Design review of a nanobody against a Flavobacteriales cytochrome c

The target is a cytochrome c from a Flavobacteriales bacterium, possibly a single domain of the full protein. The site is a mostly helical surface where hydrophobic side chains lie among charged and polar ones.

Target sequence: MVLKSFLFGLVLLSLACSDNSQEPLTGTPMEKGEQLYQIHCARCHGSDGSKGASGAKNLKDSQLGKAEIMQIIFNGKGVMPSYKNTIKGDSSIIWLADYVQALRK

Starting nanobody (VHH), 125 residues: EVQLQASGGGFVQPGGSLRLSCAASGYTNSFPVMGWFRQAPGKEREFVSAINWLDGDKTYYADSVKGRFTISRDNSKNTVYLQMNSLRAEDTATYYCAPSEYFTNVRDPSRYDYWGQGTQVTVSS

Co-folded model of the target and the binder:
Amino acid sequence: MVLKSFLFGLVLLSLACSDNSQEPLTGTPMEKGEQLYQIHCARCHGSDGSKGASGAKNLKDSQLGKAEIMQIIFNGKGVMPSYKNTIKGDSSIIWLADYVQALRK
Amino acid sequence: EVQLQASGGGFVQPGGSLRLSCAASGYTNSFPVMGWFRQAPGKEREFVSAINWLDGDKTYYADSVKGRFTISRDNSKNTVYLQMNSLRAEDTATYYCAPSEYFTNVRDPSRYDYWGQGTQVTVSS
């Protein structure tokens, strides 16, 4: 009986320590922007920005300036949700906007 | 490709008013923040005011100018204004406008990479 209680206590401690939340942006600013794009944007816009899933715009055809792209990411637009609470920090939004601009031909 | 032109400086008596303009050209609108800084001879450049159009035209002021200066932006023209009221001799400086792609820590001059030409404001009796 004591042994079972002891094992139960150890298992609980092990479960509490095993949840890994990761935010693994690595590499250059452009590589970090790509990582953010794949995490948050590619499902609707496609890996190269040309997919129009769920009414998403083709990003390769966009002529928006960087700050306009940042404004859309920060505040959302139409069916696209706001990411200001999802993508933390101005550096991340800047990196993502730079990558989105790089998707243009 | 961004071109900045600060204007509107001049000579004014204490208690007077001036309006500075900063026109930024570039139809891509690459900068969410515009800041005003000033530098008097023999002093370090200091923060005056900033506006962040990403976040509802949120405005920022140095304590020394709060209640006397107002920053604003013209939505249609990428022009930022600094209305300066109740001017004092200590406001005498060259005033610079500068854009930033960063929208946090906007009082820090290291957030601004391009300064444009300044405009002289001289307050004296």

Every structure and outcome here is computed rather than measured, with effects on binding read from predicted complexes and the ratings of their interfaces. Residues are numbered sequentially along each chain, not by an antibody scheme.

At the start, the binder's CDR1 touches target A67, and its CDR2 lies along the target stretch from A67 to N75. CDR3 reaches target K66, M70, F74, D90, I93 and I94. Each trial makes one mutation in the incumbent, the best design so far, and is compared with it.

1. Variant W53→V has a predicted affinity about level with the incumbent's. In CDR2, the tryptophan rests against target A67, E68 and Q71, whereas the much smaller valine makes no lasting contact. The ring's packing therefore seems to add little in this design. The mutation is not kept.

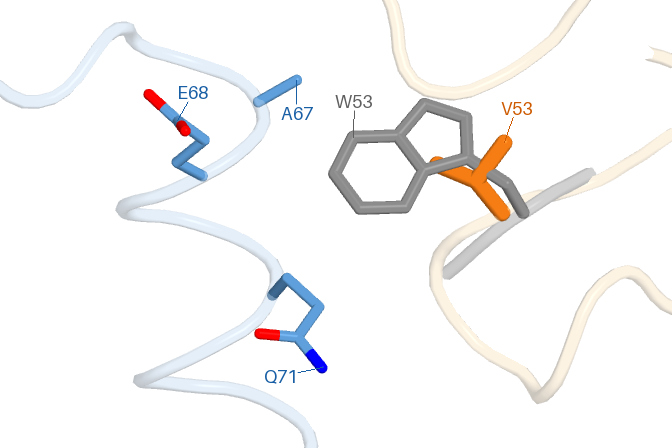
W53→V beside target A67, E68 and Q71, with the old side chain in gray, the new one in orange and the target's residues in blue. Throughout, dashed lines are the polar contacts of just the one model drawn; the text counts only contacts that most of the models share.

2. With F103→L in place, the binder is predicted to bind worse. This CDR3 phenylalanine sits against target M70, F74, D90 and I93 and makes a backbone hydrogen bond to D90. Leucine is hydrophobic too, but smaller and not flat, so it may fill that patch poorly. The variant cannot be placed reliably on the target, and F103 stays.

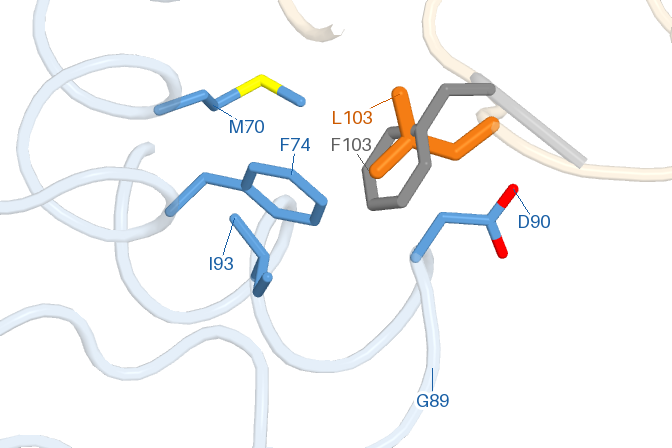
F103→L laid onto the earlier design's pose, with target M70, F74, D90 and I93.

3. F31→G leaves modelled affinity about as it is. Both residues only graze target A67 from CDR1. Nearby, binder P32 gains packing against target M70, while binder N29 loses its backbone hydrogen bond with target A67. These shifts may offset each other, and the incumbent stands.

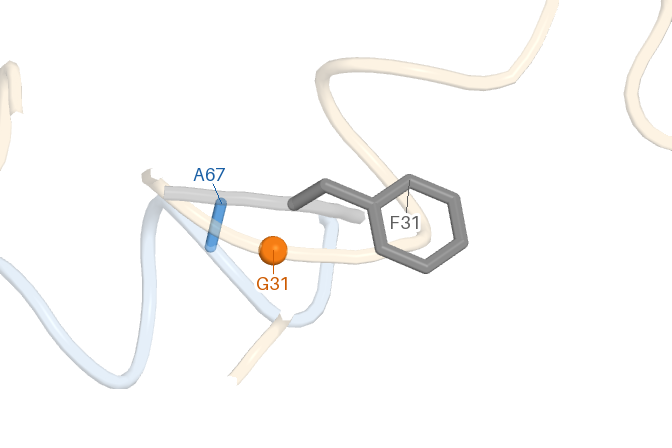
F31→G next to target A67.

4. In the modelled complex, L54→S is a strongly affinity-reducing change. The CDR2 leucine lies against target M70, Q71 and F74, with a backbone hydrogen bond to N75. The serine variant has no dependable binding geometry. A small polar side chain probably cannot cover the target's methionine and phenylalanine, and the mutation is dropped.

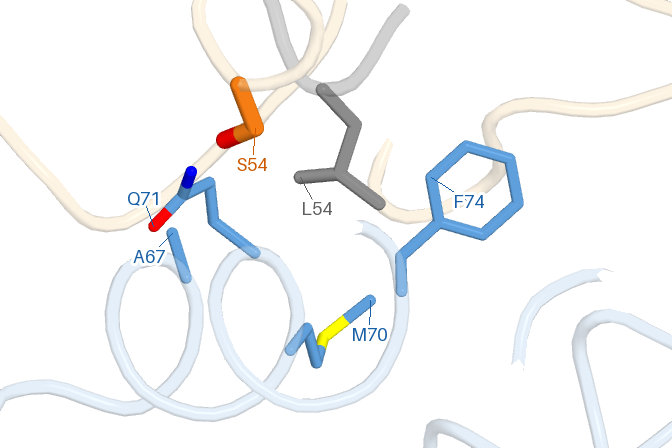
L54→S with target A67, M70, Q71 and F74.

5. With N29→V, predicted affinity stays roughly where it was. The CDR1 asparagine shares a backbone-to-backbone hydrogen bond with target A67, and valine holds no steady contact. As in trial 3, this bond appears dispensable. The starting design remains the incumbent.

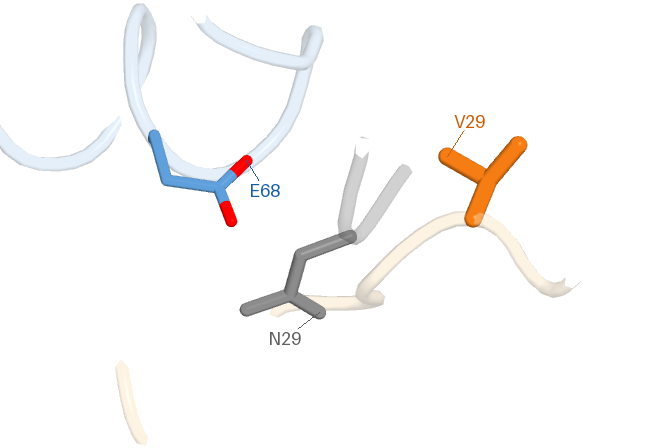
N29→V near target E68.

6. Variant P32→V shows increased predicted affinity. Proline only brushes target A67 and M70, while valine in this CDR1 position packs against both. Elsewhere, binder S30 comes against target K66 and binder R111 forms a salt bridge with target D90, although binder W53 loses its packing on target A67 and Q71. Replacing the rigid proline may let the loops settle differently, so the gain need not come from valine's own contacts alone. V32 is carried forward.

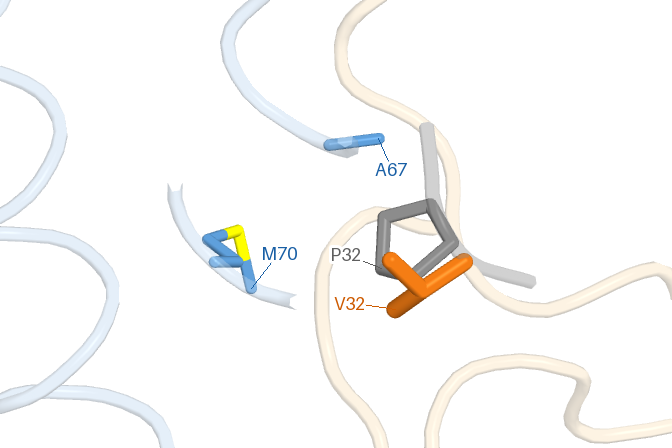
P32→V with target A67 and M70.

7. With Y102→R in place, the binder is expected to bind far worse. The CDR3 tyrosine lies against target D90 and I94, and the arginine variant yields no trustworthy complex. A positive charge might seem suited to the target aspartate, but a flexible, charged chain apparently cannot replace the ring's broad packing surface. Y102 stays.

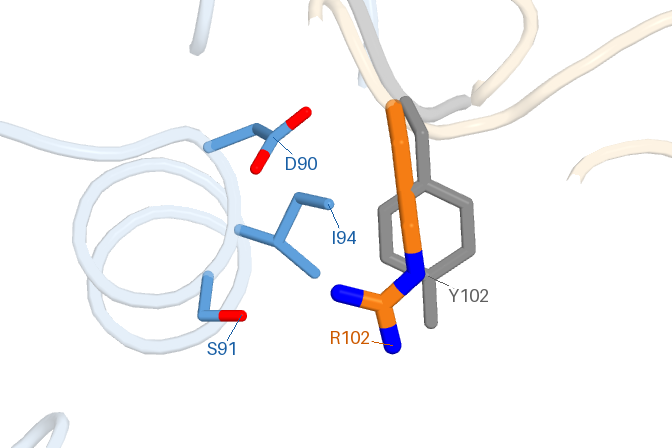
Y102→R laid onto the earlier design's pose, with target D90, S91 and I94.

8. Y102→L greatly weakens predicted affinity. It puts an aliphatic side chain where the tyrosine meets target D90 and I94, and the binder's placement becomes uncertain. Together with trial 7, this suggests that neither charge nor hydrophobicity is enough, and that the ring, its hydroxyl or both matter. The incumbent is unchanged.

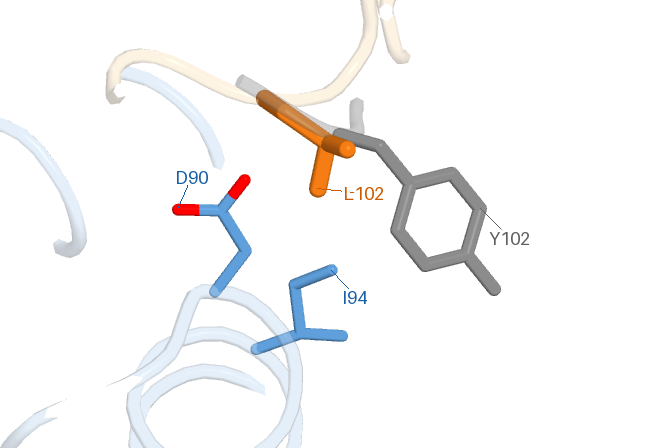
Y102→L with target D90 and I94.

9. For the binder on this target, F103→M is computed to be a strongly affinity-reducing change. Methionine is nonpolar but flexible, and probably lacks the shape with which phenylalanine spans target M70, F74 and I93. No reliable structure shows where it would sit, and it is not kept.

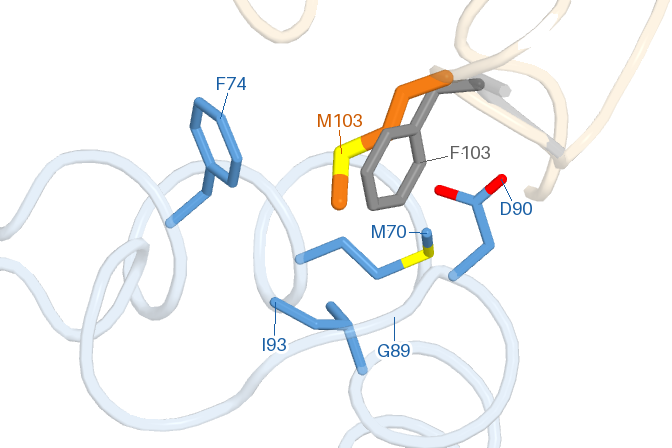
F103→M among target M70, F74, D90 and I93.

10. With F103→G, predicted affinity falls steeply, and no convincing complex emerges. Glycine could in principle keep the backbone hydrogen bond to target D90, but it offers nothing to target M70, F74 and I93 and may loosen CDR3. The phenylalanine is retained.

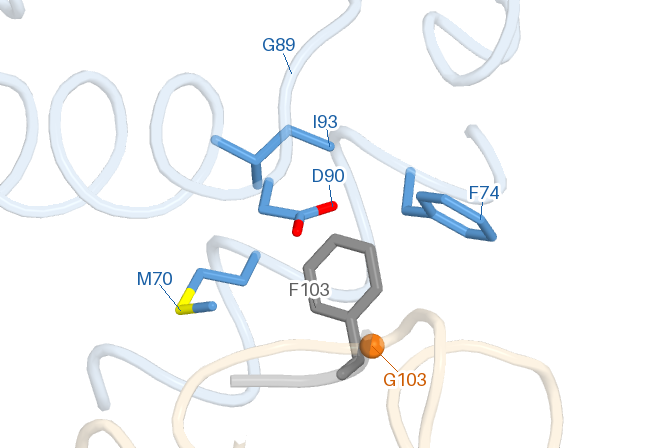
F103→G among target M70, F74, D90 and I93.

11. Variant R111→Y has a predicted affinity far below the incumbent's. This CDR3 arginine makes the salt bridge with target D90 that appears in trial 6. Neutral tyrosine cannot form it, which may explain why the variant finds no settled position on the target. R111 stays.

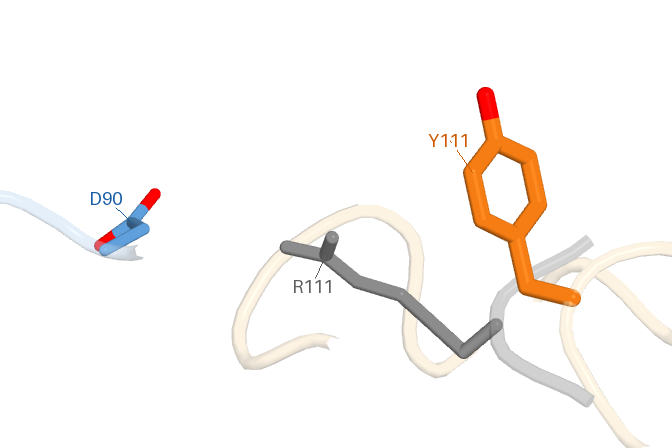
R111→Y beside target D90.

12. With F103→K in place, the binder is modelled as binding far worse, and its orientation is unresolved. Lysine could in principle pair with target D90, but it would also bring a charge among target M70, F74 and I93. Every replacement tried here loses to phenylalanine, which points to a need for a large, flat, nonpolar group. The incumbent stands.

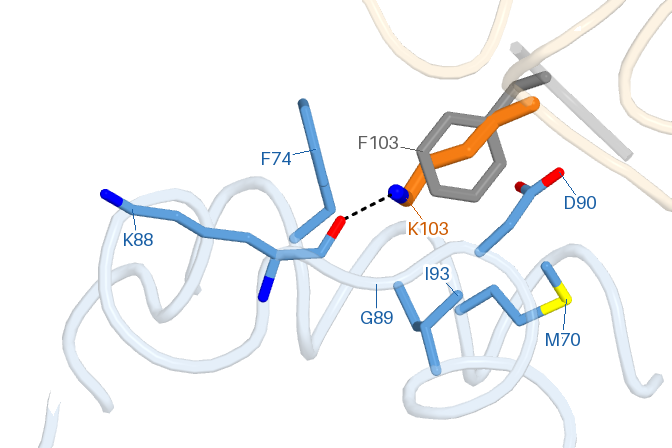
F103→K with target M70, F74, K88, D90 and I93.

13. L54→I improves predicted affinity. Isoleucine keeps leucine's packing against target M70, Q71 and F74, along with the backbone hydrogen bond to N75. The new contacts come from neighbouring binder D55, which now meets target N75 and forms a salt bridge with target K84. Unlike serine, isoleucine preserves the hydrophobic cover, and its branching near the backbone may nudge CDR2 into a better position. I54 joins V32 in the incumbent.

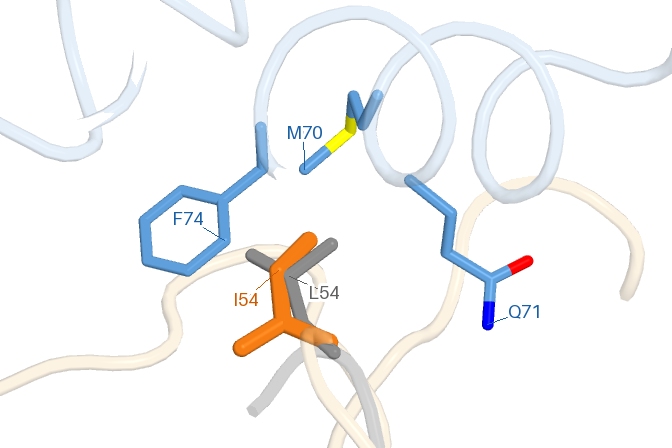
L54→I with target M70, Q71 and F74.

14. In the predicted complex, W53→T is an affinity-reducing change. By now the tryptophan's contact is a backbone hydrogen bond to target Q71, a residue that threonine hardly reaches. Binder D55 also loses its packing on target N75 and its salt bridge with target K84. Valine is tolerated in trial 1, before those contacts exist, so the tryptophan may matter mainly by supporting the newer loop arrangement. W53 stays.

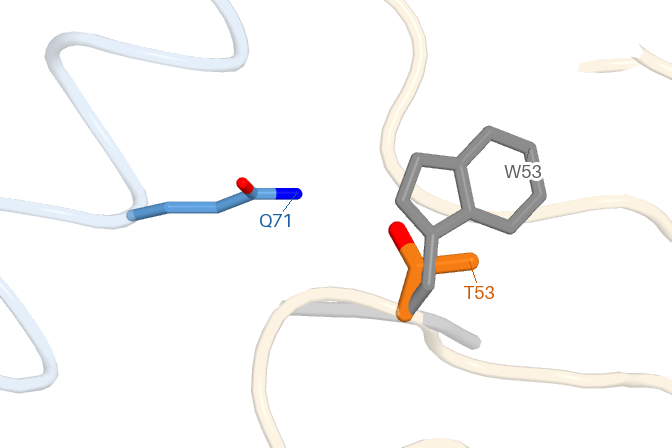
W53→T next to target Q71.

15. With E101→I, computed affinity drops sharply. The CDR3 glutamate forms a salt bridge with target K66 and leans on target I94. Isoleucine might supply the packing but not the charge, and the variant has no credible bound arrangement. The lost ion pair is the likely cause, and the mutation is set aside.

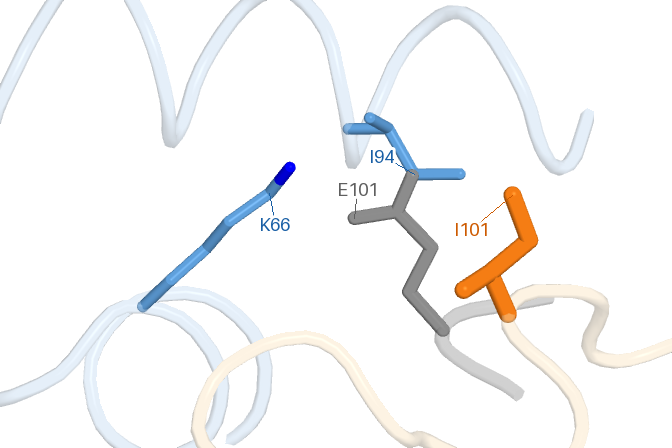
E101→I with target K66 and I94.

16. Variant S30→W has higher predicted affinity than the incumbent. Serine and tryptophan both contact target K66 from CDR1, and no contacts change elsewhere, so these alone do not explain the gain. One possibility is that the broad indole covers more of the lysine's hydrocarbon chain. W30 is carried forward with V32 and I54.

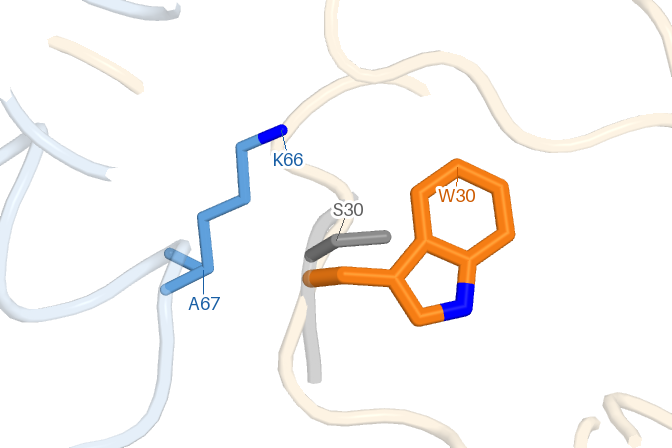
S30→W with target K66 and A67.

17. With E101→G in place, the binder is expected to bind far worse. Glycine removes the side chain that pairs with target K66 and touches target I94, and the complex cannot be modelled with confidence. Since both a bulky and a minimal neutral residue do poorly here, the negative charge probably matters. E101 is retained.

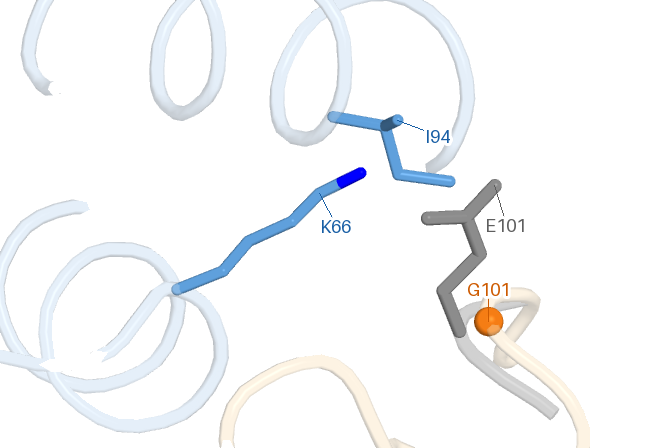
E101→G laid onto the earlier design's pose, with target K66 and I94.

The best design overall is the incumbent from trial 16, carrying S30→W + P32→V + L54→I. Its predicted binding is far better than that of the start, though confidence in its modelled interface is only moderate.

Final sequence: EVQLQASGGGFVQPGGSLRLSCAASGYTNWFVVMGWFRQAPGKEREFVSAINWIDGDKTYYADSVKGRFTISRDNSKNTVYLQMNSLRAEDTATYYCAPSEYFTNVRDPSRYDYWGQGTQVTVSS

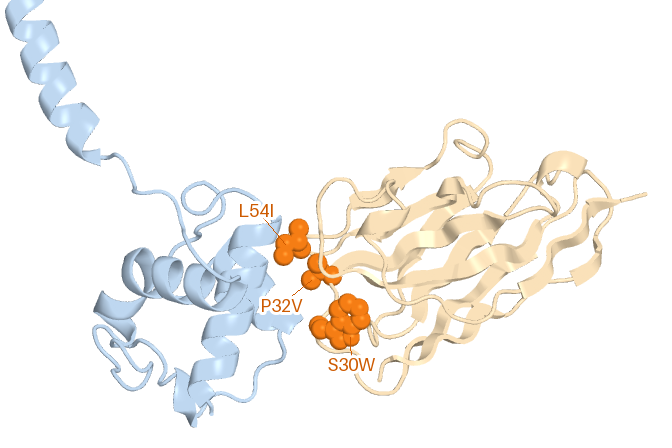
The whole final complex, with the target in pale blue, the binder in pale orange and the side chains that differ from the start as orange spheres.

On this target, the predictions favor a binder that covers the hydrophobic patch at target M70, F74 and I93 with closely fitting side chains. That means phenylalanine at binder position 103 and a branched hydrophobic residue at 54, with isoleucine ahead of leucine. Tyrosine is preferred at binder position 102, against target D90 and I94.

Around this core they favor complementary charges: binder E101 with target K66, binder R111 with target D90, and binder D55 with target K84. The last pairing is not tested by a direct mutation, and neither is the hydrogen bonding of binder T104 to target D90. In CDR1 they favor valine at 32, against target A67, and tryptophan at 30, against target K66. Binder positions 29 and 31 each tolerate the one replacement tried in the starting design.

The predictions argue against non-aromatic residues at binder positions 102 and 103, a small polar residue at 54, and removing the charge at 101 or 111. They also favor keeping binder W53 once D55 engages the target, so a position that looks free in one design is worth checking again after the interface shifts.